Researcher: The target is diaminopimelate epimerase from Acidobacteriota.

Target sequence: MVLSTRTGLKRYFPREQDPRGKYIFESELGQPFFDPQTIPMRDTPVEKVIGYELPVNGEKFQITAMQMGNPICCIFVDDFDALDWRRIGKTIENHPQFPDRTNVVFVRVLERKLIELRIWERGVGETTASGTCSCGGAVAAMVNEKADRDVRVLMEGGEVKINWRSDNEVVITGSAEVVYSGQWLSDKLYSLS

Starting binder: GPVTFEILRLPAMGEPLALVRTPPEERGRSLTLIAELDGKRVIWDVELVTTEPQVVTPASVAR

Backbone model:
């Protein structure tokens, strides 16, 4: 099944059904683009926004930014509690160099196959989980050589696996829980035949 | 037989999906699924175009 959105084509492949009413889904989310023109970013004279120093009101933050269905700006941290990441996230979301604003993802690399995120979503603020932001955080860690191309991503709202394939496609694997089920009966309404 | 559906919550990926299975005699029809999830009304508009399982993203999410 193929879905078309503003951010590109998405594909969902049911893999297996857990006896507890769960599915495992894989989704191809497209390719990351790091050039300022595509993200978009203005006044950013680099070919790719990888390890770029972003000036923020007298502070500087080293960012990795991409277009990955959305603009995504990633910052590596050692400890989420050592900085006011919510204040920083809001400031960068609305930074003048991001004309369309941006999602802001704080990435803690625990191991080469394991990262943890905090997310400030564009137009929303703090959220506990996001498919595209988890892809962005993982890709940022991978392109900065901090992680392997297949990682587990921990978020407050759940866990996914991200694989950045050699063909440049980014694949997310996650779980889905059945929360309702039912039938649509034809024009014979309530007929149980 | 009937069209069957399952509503799937994807907590780490952020959007609820409808998984719809359509018997051959129901192809060519459409249906709208409506559910409340986490205090929000979610709507799926489904065109029943195949007997293969269809995974449908929401048409809208509103309070």
């Amino acid at each position: 099944m193929v879905l078309s959105t503003r951010t590109g084509l998405k594909r969902y492949f049911p893999r297996e059904q857990d006896p507890r009413g769960k599915y495992i889904f894989e989704s191809e989310l497209g390719q990351p683009f790091f050039d300022p023109q595509t993200i978009p970013m203005r006044d950013t004279p680099v070919e790719k926004v990888i390890g770029y120093e972003l000036p923020v009101n007298g502070e500087k933050f080293q960012i990795t930014a991409m277009q990955m269905g959305n603009p995504i700006c990633c910052i590596f941290v050692d400890d989420f509690d050592a900085l006011d990441w919510r204040r920083i996230g809001k400031t960068i979301e609305n930074h003048p160099q991001f004309p369309d604003r941006t999602n802001v993802v704080f990435v803690r690399v625990l191991e080469r196959k394991l990262i943890e995120l905090r997310i400030w979503e564009r137009g929303v603020g703090e959220t506990t989980a996001s498919g595209t932001c988890s892809c962005g955080g993982a890709v940022a860690a991978m392109v900065n050589e901090k992680a392997d191309r297949d990682v587990r991503v921990l978020m407050e709202g759940g866990e996914v696996k991200i694989n950045w394939r050699s063909d440049n496609e980014v694949v997310i694997t996650g779980s889905a829980e059945v929360v309702y089920s039912g039938q649509w009966l034809s024009d014979k309404l309530y007929s149980l035949s | 037989g009937p069209v069957t559906f399952e509503i799937l919550r994807l907590p780490a990926m952020g959007e609820p999906l409808a998984l719809v299975r359509t018997p051959p005699e129901e192809r060519g029809r459409s249906l709208t699924l409506i559910a409340e999830l986490d205090g929000k009304r979610v709507i799926w508009d489904v065109e029943l175009v195949t007997t293969e399982p269809q995974v449908v993203t929401p048409a809208s999410v509103a309070r």

All structures and effects here are computed, with outcomes drawn from interface scores rather than experiments.

What happens with the binder edits Glu6→Asp, Ala12→Pro, Glu15→Gly and Val55→Ala?

Modeller: The set is inferior by the score, so the starting design remains the baseline. In the binder's first strand, Glu6 hydrogen-bonds to target Tyr23, whereas the shorter Asp bonds to target Ser181 instead. Loop residue Pro12 gains a backbone bond to target Gly131, and positions 15 and 55 have little contact either way. Losing Tyr23 may matter, but no edit is isolated.

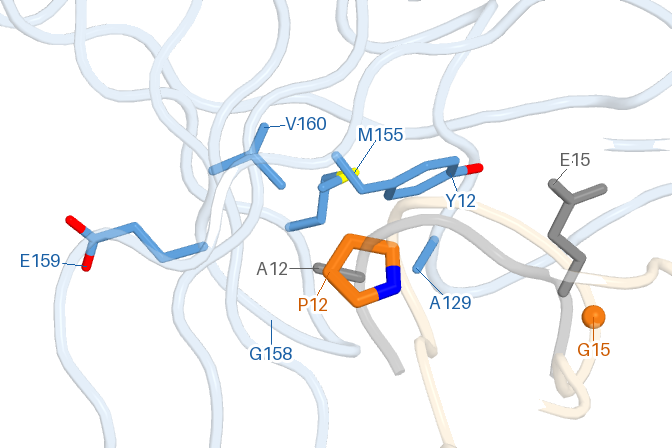
Ala12→Pro and Glu15→Gly near target Tyr12, Gly158 and Val160, with old side chains gray, new ones orange and target residues blue. Each close-up shows one of several predicted models, with close polar atoms joined by dashes; the text counts only contacts that most of the models share.

Researcher: What about Met13→Gln with Pro16→Tyr?

Modeller: This pair is predicted to be advantageous and becomes the baseline. In the loop after the first strand, Gln13 keeps methionine's contact with target Ile172 and adds a backbone hydrogen bond to target Gly131. Position 16 has no lasting contact either way, though Tyr could contribute through the binder's fold.

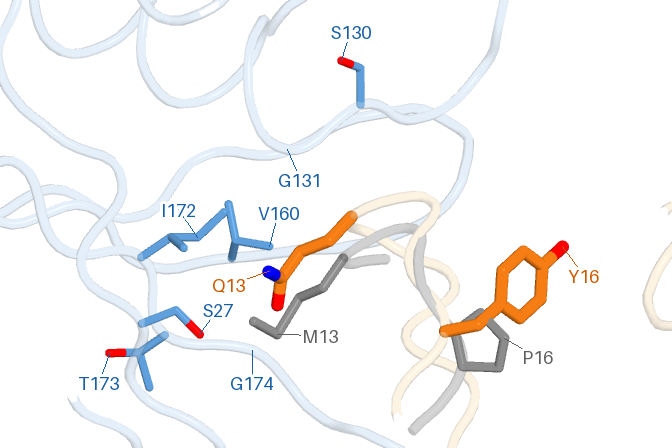
Met13→Gln and Pro16→Tyr with target Gly131, Val160 and Ile172.

Researcher: And Phe5→Val with Leu8→Ile, both in the first strand?

Modeller: The design is less likely to bind, by the model. Val5 retains the backbone bond to target Gly182 but loses the ring's contacts with target Tyr180 and Gln183. Ile8 trades target Tyr23, Phe25 and Val178 for Ala176 alone. Both new side chains branch near the backbone and may lack the reach.

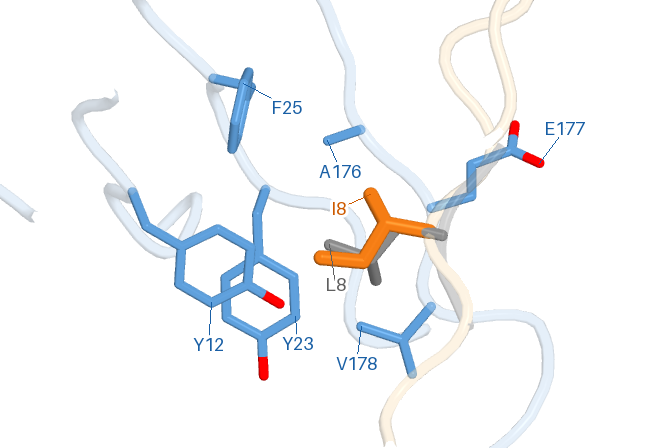
Leu8→Ile with target Tyr23, Phe25, Ala176 and Val178.

Researcher: How do Phe5→Asn, Leu8→Asn, Gln13→Thr and Pro53→Val fare?

Modeller: They are predicted to be severely damaging. The complex has no reliable arrangement, so new contacts cannot be read. Replacing two hydrophobic interface residues with small polar ones is a plausible cause, but the loop edits may share the blame.

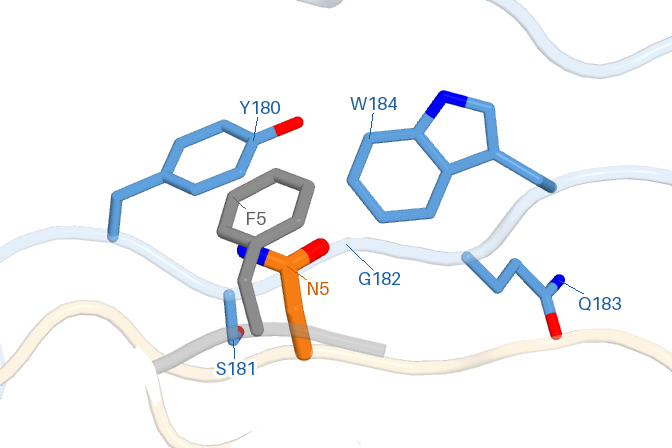
Phe5→Asn with target Tyr180, Gly182 and Gln183.

Researcher: What of Arg21→His, Arg29→Lys, Leu37→Arg and Pro53→Lys?

Modeller: By the score, the result is inferior. The three strand residues, 21, 29 and 37, only graze target Tyr23, Trp184 and Val179 respectively, and those contacts disappear. So does the contact between loop residue Pro53 and target Leu3. Small peripheral losses may add up.

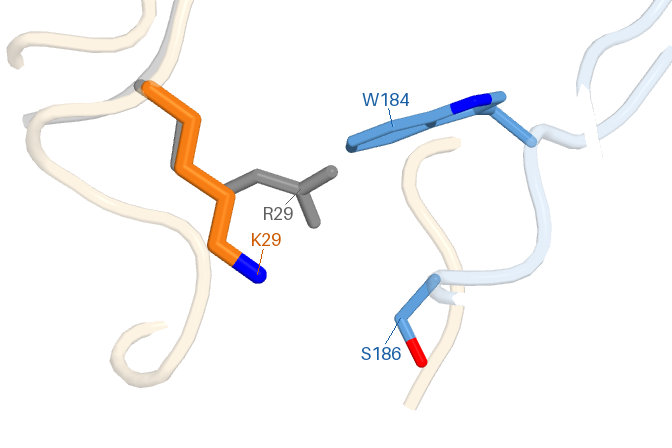
Arg29→Lys with target Trp184 and Ser186.

Researcher: What does Gly14→Asp do alone?

Modeller: It makes the design more likely to bind, by the model, and is carried forward. Gly14, in the second strand, has no persistent contact, and Asp lands near the like charge of target Glu121, so the contacts don't explain the gain. Replacing a flexible glycine might steady the neighbouring loop.

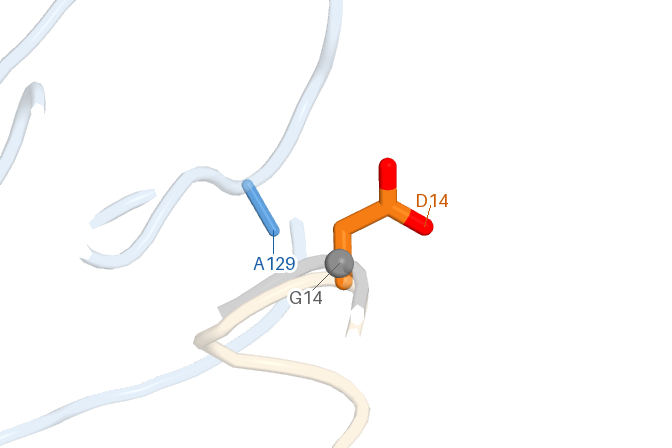
Gly14→Asp with target Ala129.

Researcher: And Leu8→Arg?

Modeller: That is far inferior by the score. Arg still lies against target Tyr23, Phe25, Ala176 and Val178, but binder Glu6 and Leu19 both lose hold of Tyr23. A long, charged side chain probably suits this hydrophobic patch poorly and disturbs its neighbours.

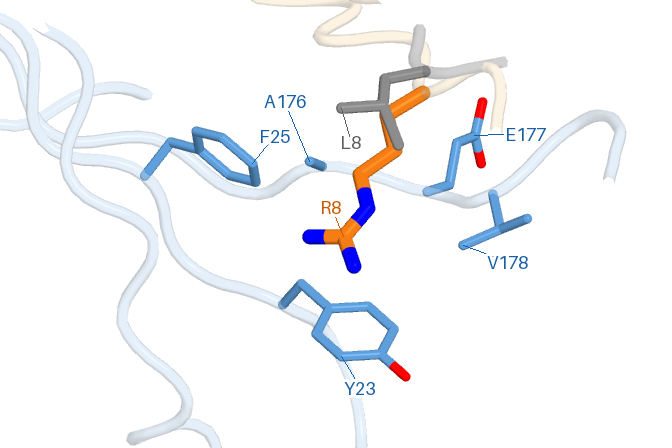
Leu8→Arg with target Tyr23, Phe25, Ala176 and Val178.

Researcher: What comes of Ile7→Leu, Leu10→Met, Pro11→Lys and Glu36→Asp?

Modeller: The combination is superior by the score and becomes the baseline. In the first strand, Leu7 preserves the backbone bonds to target Val179 and Tyr180, while the longer Met10 reaches beyond target Ala176 to Phe25 and Gly174. Lys11 only skims the target, and Asp36 makes no lasting contact. Binder Ala12 gains a backbone bond to target Ser130, though binder Arg9 loses its salt bridge to target Glu177. Fuller packing and a better-seated loop may explain the gain, but the credit cannot be divided.

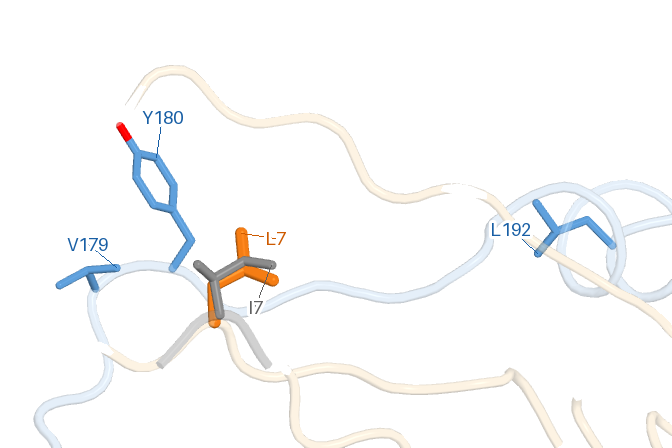
Ile7→Leu with target Val179 and Tyr180.

Researcher: How about Leu8→Phe, Gln13→Met, Asp14→Gly and Glu47→Asp?

Modeller: The design is much less likely to bind, by the model. Phe8 meets the same target residues as Leu, though its bulk may fit less well. Met13 loses target Val160, Gly14 largely loses target Ala129, and position 47 stays off the interface. Two of these edits reverse changes from earlier gains, so Phe cannot be singled out.

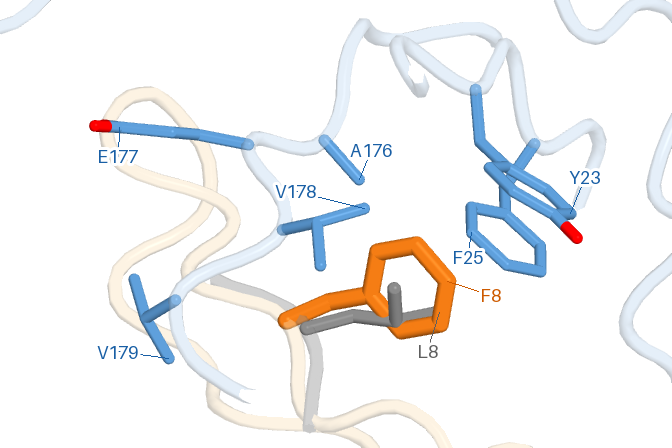
Leu8→Phe with target Tyr23, Phe25 and Val178.

Researcher: What about Phe5→Tyr?

Modeller: It is predicted to be tolerated, with no real gain, so Phe stays. Tyr keeps the backbone bond to target Gly182 and the contact with Gln183, and also touches target Tyr180. Either aromatic ring seems to serve.

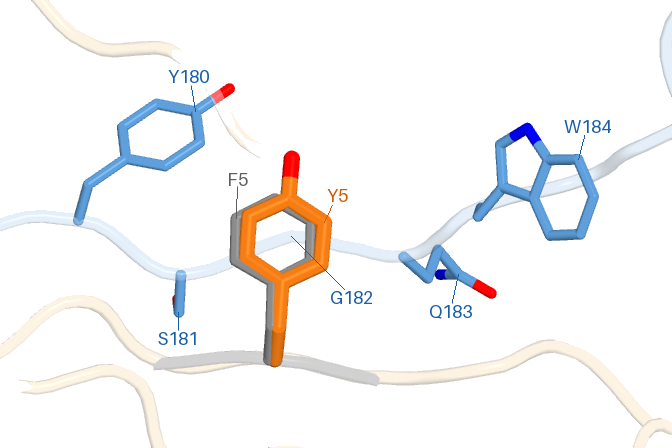
Phe5→Tyr with target Tyr180, Gly182 and Gln183.

Researcher: And Asp14→Ala with Glu47→Gln?

Modeller: The pair is about level by the score, and the baseline stands. Ala14 rests against target Ala129 as Asp does, Gln47 makes no lasting contact, and binder Arg9 regains its salt bridge. This suggests that position 14 benefits more from having a side chain than from carrying a charge.

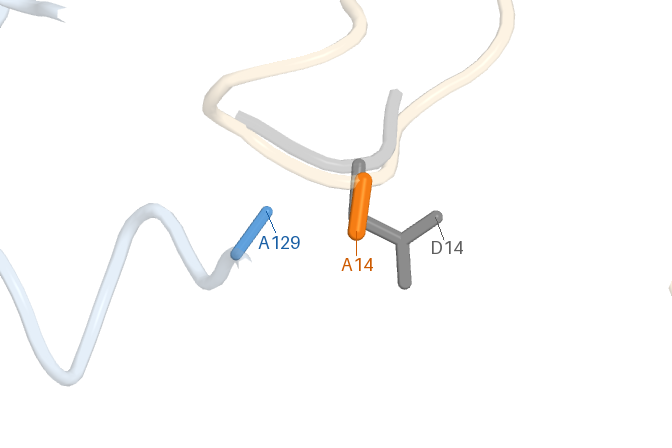
Asp14→Ala with target Ala129.

Researcher: What does Asp45→Asn do?

Modeller: The model finds binding about equally likely, so Asp remains. Neither side chain at this fourth-strand position engages the target consistently, which probably makes its charge unimportant.

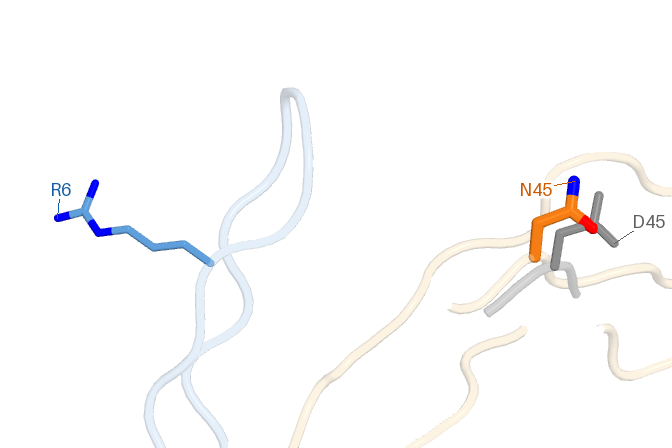
Asp45→Asn with target Arg6.

Researcher: How do Pro2→Lys, Asp14→Asn, Leu17→Val and Leu19→Lys turn out?

Modeller: Together they are predicted to be damaging. Positions 2, 14 and 17 keep their respective target partners, Gln183, Ala129 and Tyr12. In the second strand, however, Leu19 lies against target Tyr23, which Lys only brushes. Losing that hydrophobic cover is a plausible cause, though it is not isolated.

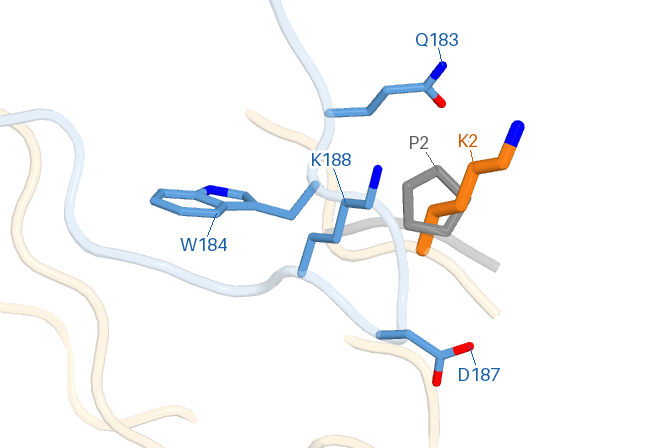
Pro2→Lys with target Gln183 and Trp184.

Researcher: What about Val3→Ile with Gln13→Ala?

Modeller: This is inferior by the score. Near the binder's N-terminus, Ile3 holds target Trp184 much as Val does. Ala13 keeps the backbone bond to target Gly131 but is too short to reach target Val160 and Ile172, which points to a need for side-chain length.

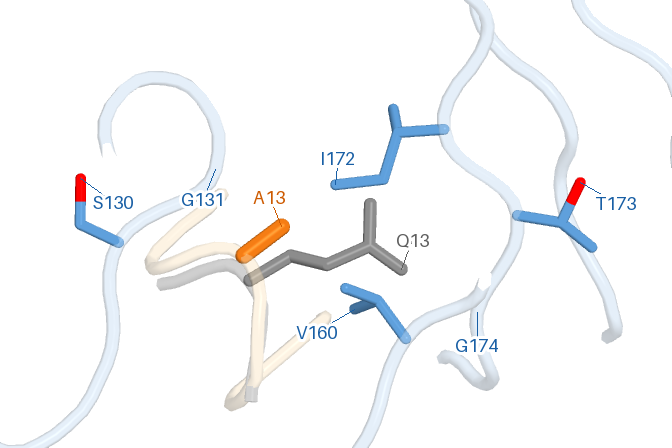
Gln13→Ala with target Gly131, Val160 and Ile172.

Researcher: And Gln13→Ala with Leu37→Val?

Modeller: Binding is less likely, by the model. In the third strand, Val37 keeps target Val179 and adds Tyr180, as do new contacts from its neighbours. But Ala13 again sheds its side-chain contacts, and binder Ala12 loses its bond to target Ser130. Two different pairings now implicate Ala13.

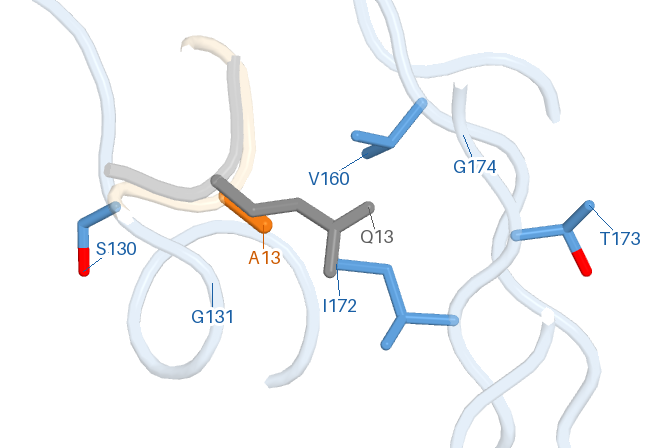
Gln13→Ala with target Ser130, Val160 and Ile172.

Researcher: What follows from Val3→Lys, Gln13→Met, Glu47→Met and Val55→Asn?

Modeller: The set is predicted to be strongly damaging. Lys3 retains target Trp184, and Met47 stays off the interface. Met13 again misses target Val160, and binder Ala12 loses its bond to target Ser130. In the fifth strand, Asn55 gives up target Leu3 but touches Met1 and bonds to the backbone of target Tyr12. These mixed changes don't readily explain so large a drop.

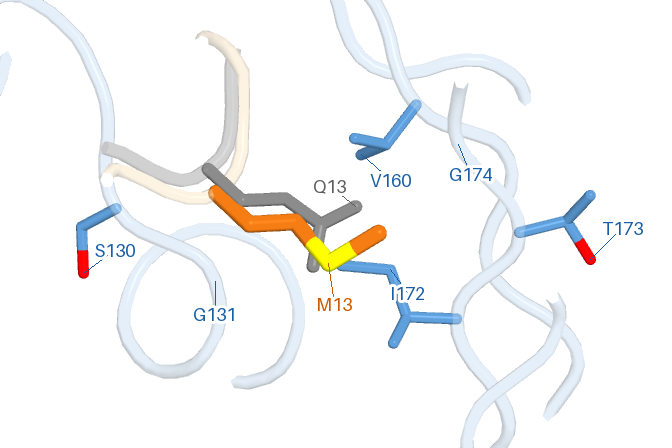
Gln13→Met with target Gly131, Val160 and Ile172.

Researcher: What does Glu6→Met do?

Modeller: By the score it is inferior. Met still touches target Tyr23 and Val178 but cannot replace glutamate's hydrogen bond to the tyrosine, and binder Leu19 loses that ring too. With the earlier Asp variant, this suggests the position needs both length and a good hydrogen-bond acceptor.

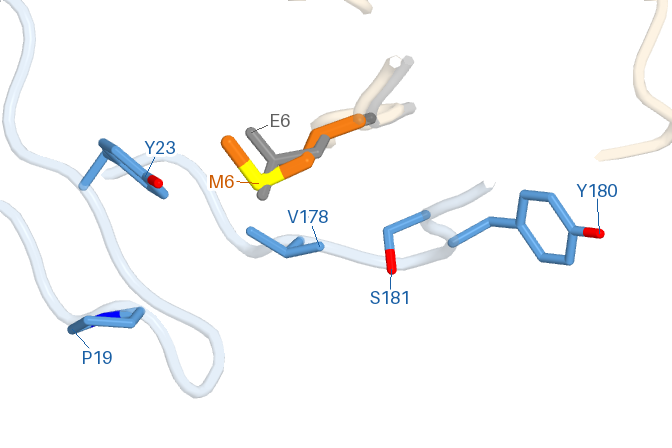
Glu6→Met with target Tyr23 and Val178.

Researcher: And Phe5→His with Leu8→Lys?

Modeller: The design is far less likely to bind, by the model. His5 adds a hydrogen bond to the backbone of target Gly182 but swaps target Gln183 for Tyr180. Lys8 loses target Phe25, while binder Glu6 and Leu19 no longer rest against target Tyr23. The resemblance to Leu8→Arg suggests charge at position 8 is the problem, although His may contribute.

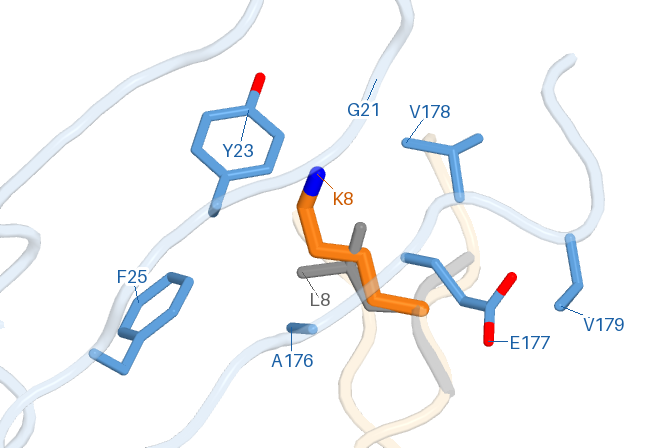
Leu8→Lys with target Tyr23, Phe25 and Val178.

Researcher: Which design is best overall?

Modeller: The baseline from round eight, which is far superior to the start by the score and has a confidently predicted interface. It carries Ile7→Leu, Leu10→Met, Pro11→Lys, Met13→Gln, Gly14→Asp, Pro16→Tyr and Glu36→Asp.

Final binder: GPVTFELLRMKAQDEYLALVRTPPEERGRSLTLIADLDGKRVIWDVELVTTEPQVVTPASVAR

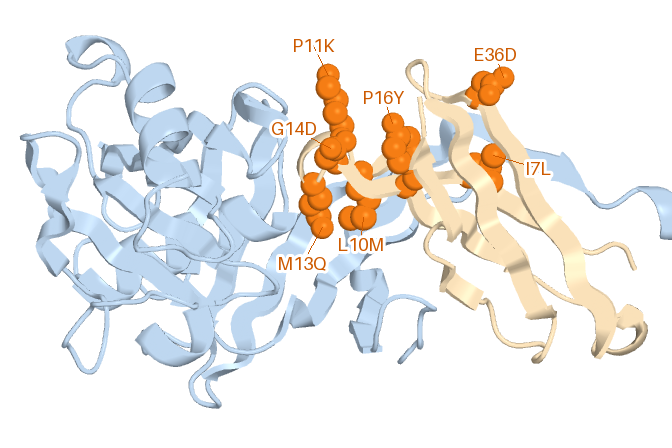
The whole final complex, with the target pale blue, the binder pale orange and side chains that differ from the start as orange spheres.

Researcher: What does this target want from a binder?

Modeller: The predictions favor a strand running along target Glu177 to Trp184, held by backbone bonds from binder positions 3, 5, 7 and 9. They favor an aromatic ring at 5, Glu at 6 to bond with target Tyr23, and Leu at 8 in the hydrophobic patch around target Tyr23, Phe25 and Val178. Met10 and Leu19 appear to complete that cover, though neither is tested alone.

Beyond the strand, they favor a loop bonded to target Ser130 and Gly131, with Gln13 reaching target Val160 and Ile172, followed by a small residue such as Asp or Ala at 14.

They weigh against positive charge at 8, losing the hydrogen bond at 6 and glycine at 14. On evidence from combined edits, they also discourage other replacements for Leu8, small side chains at 5, Ala or Met at 13 and Lys at 19. Positions 45 and 47, away from the interface, appear to allow conservative changes.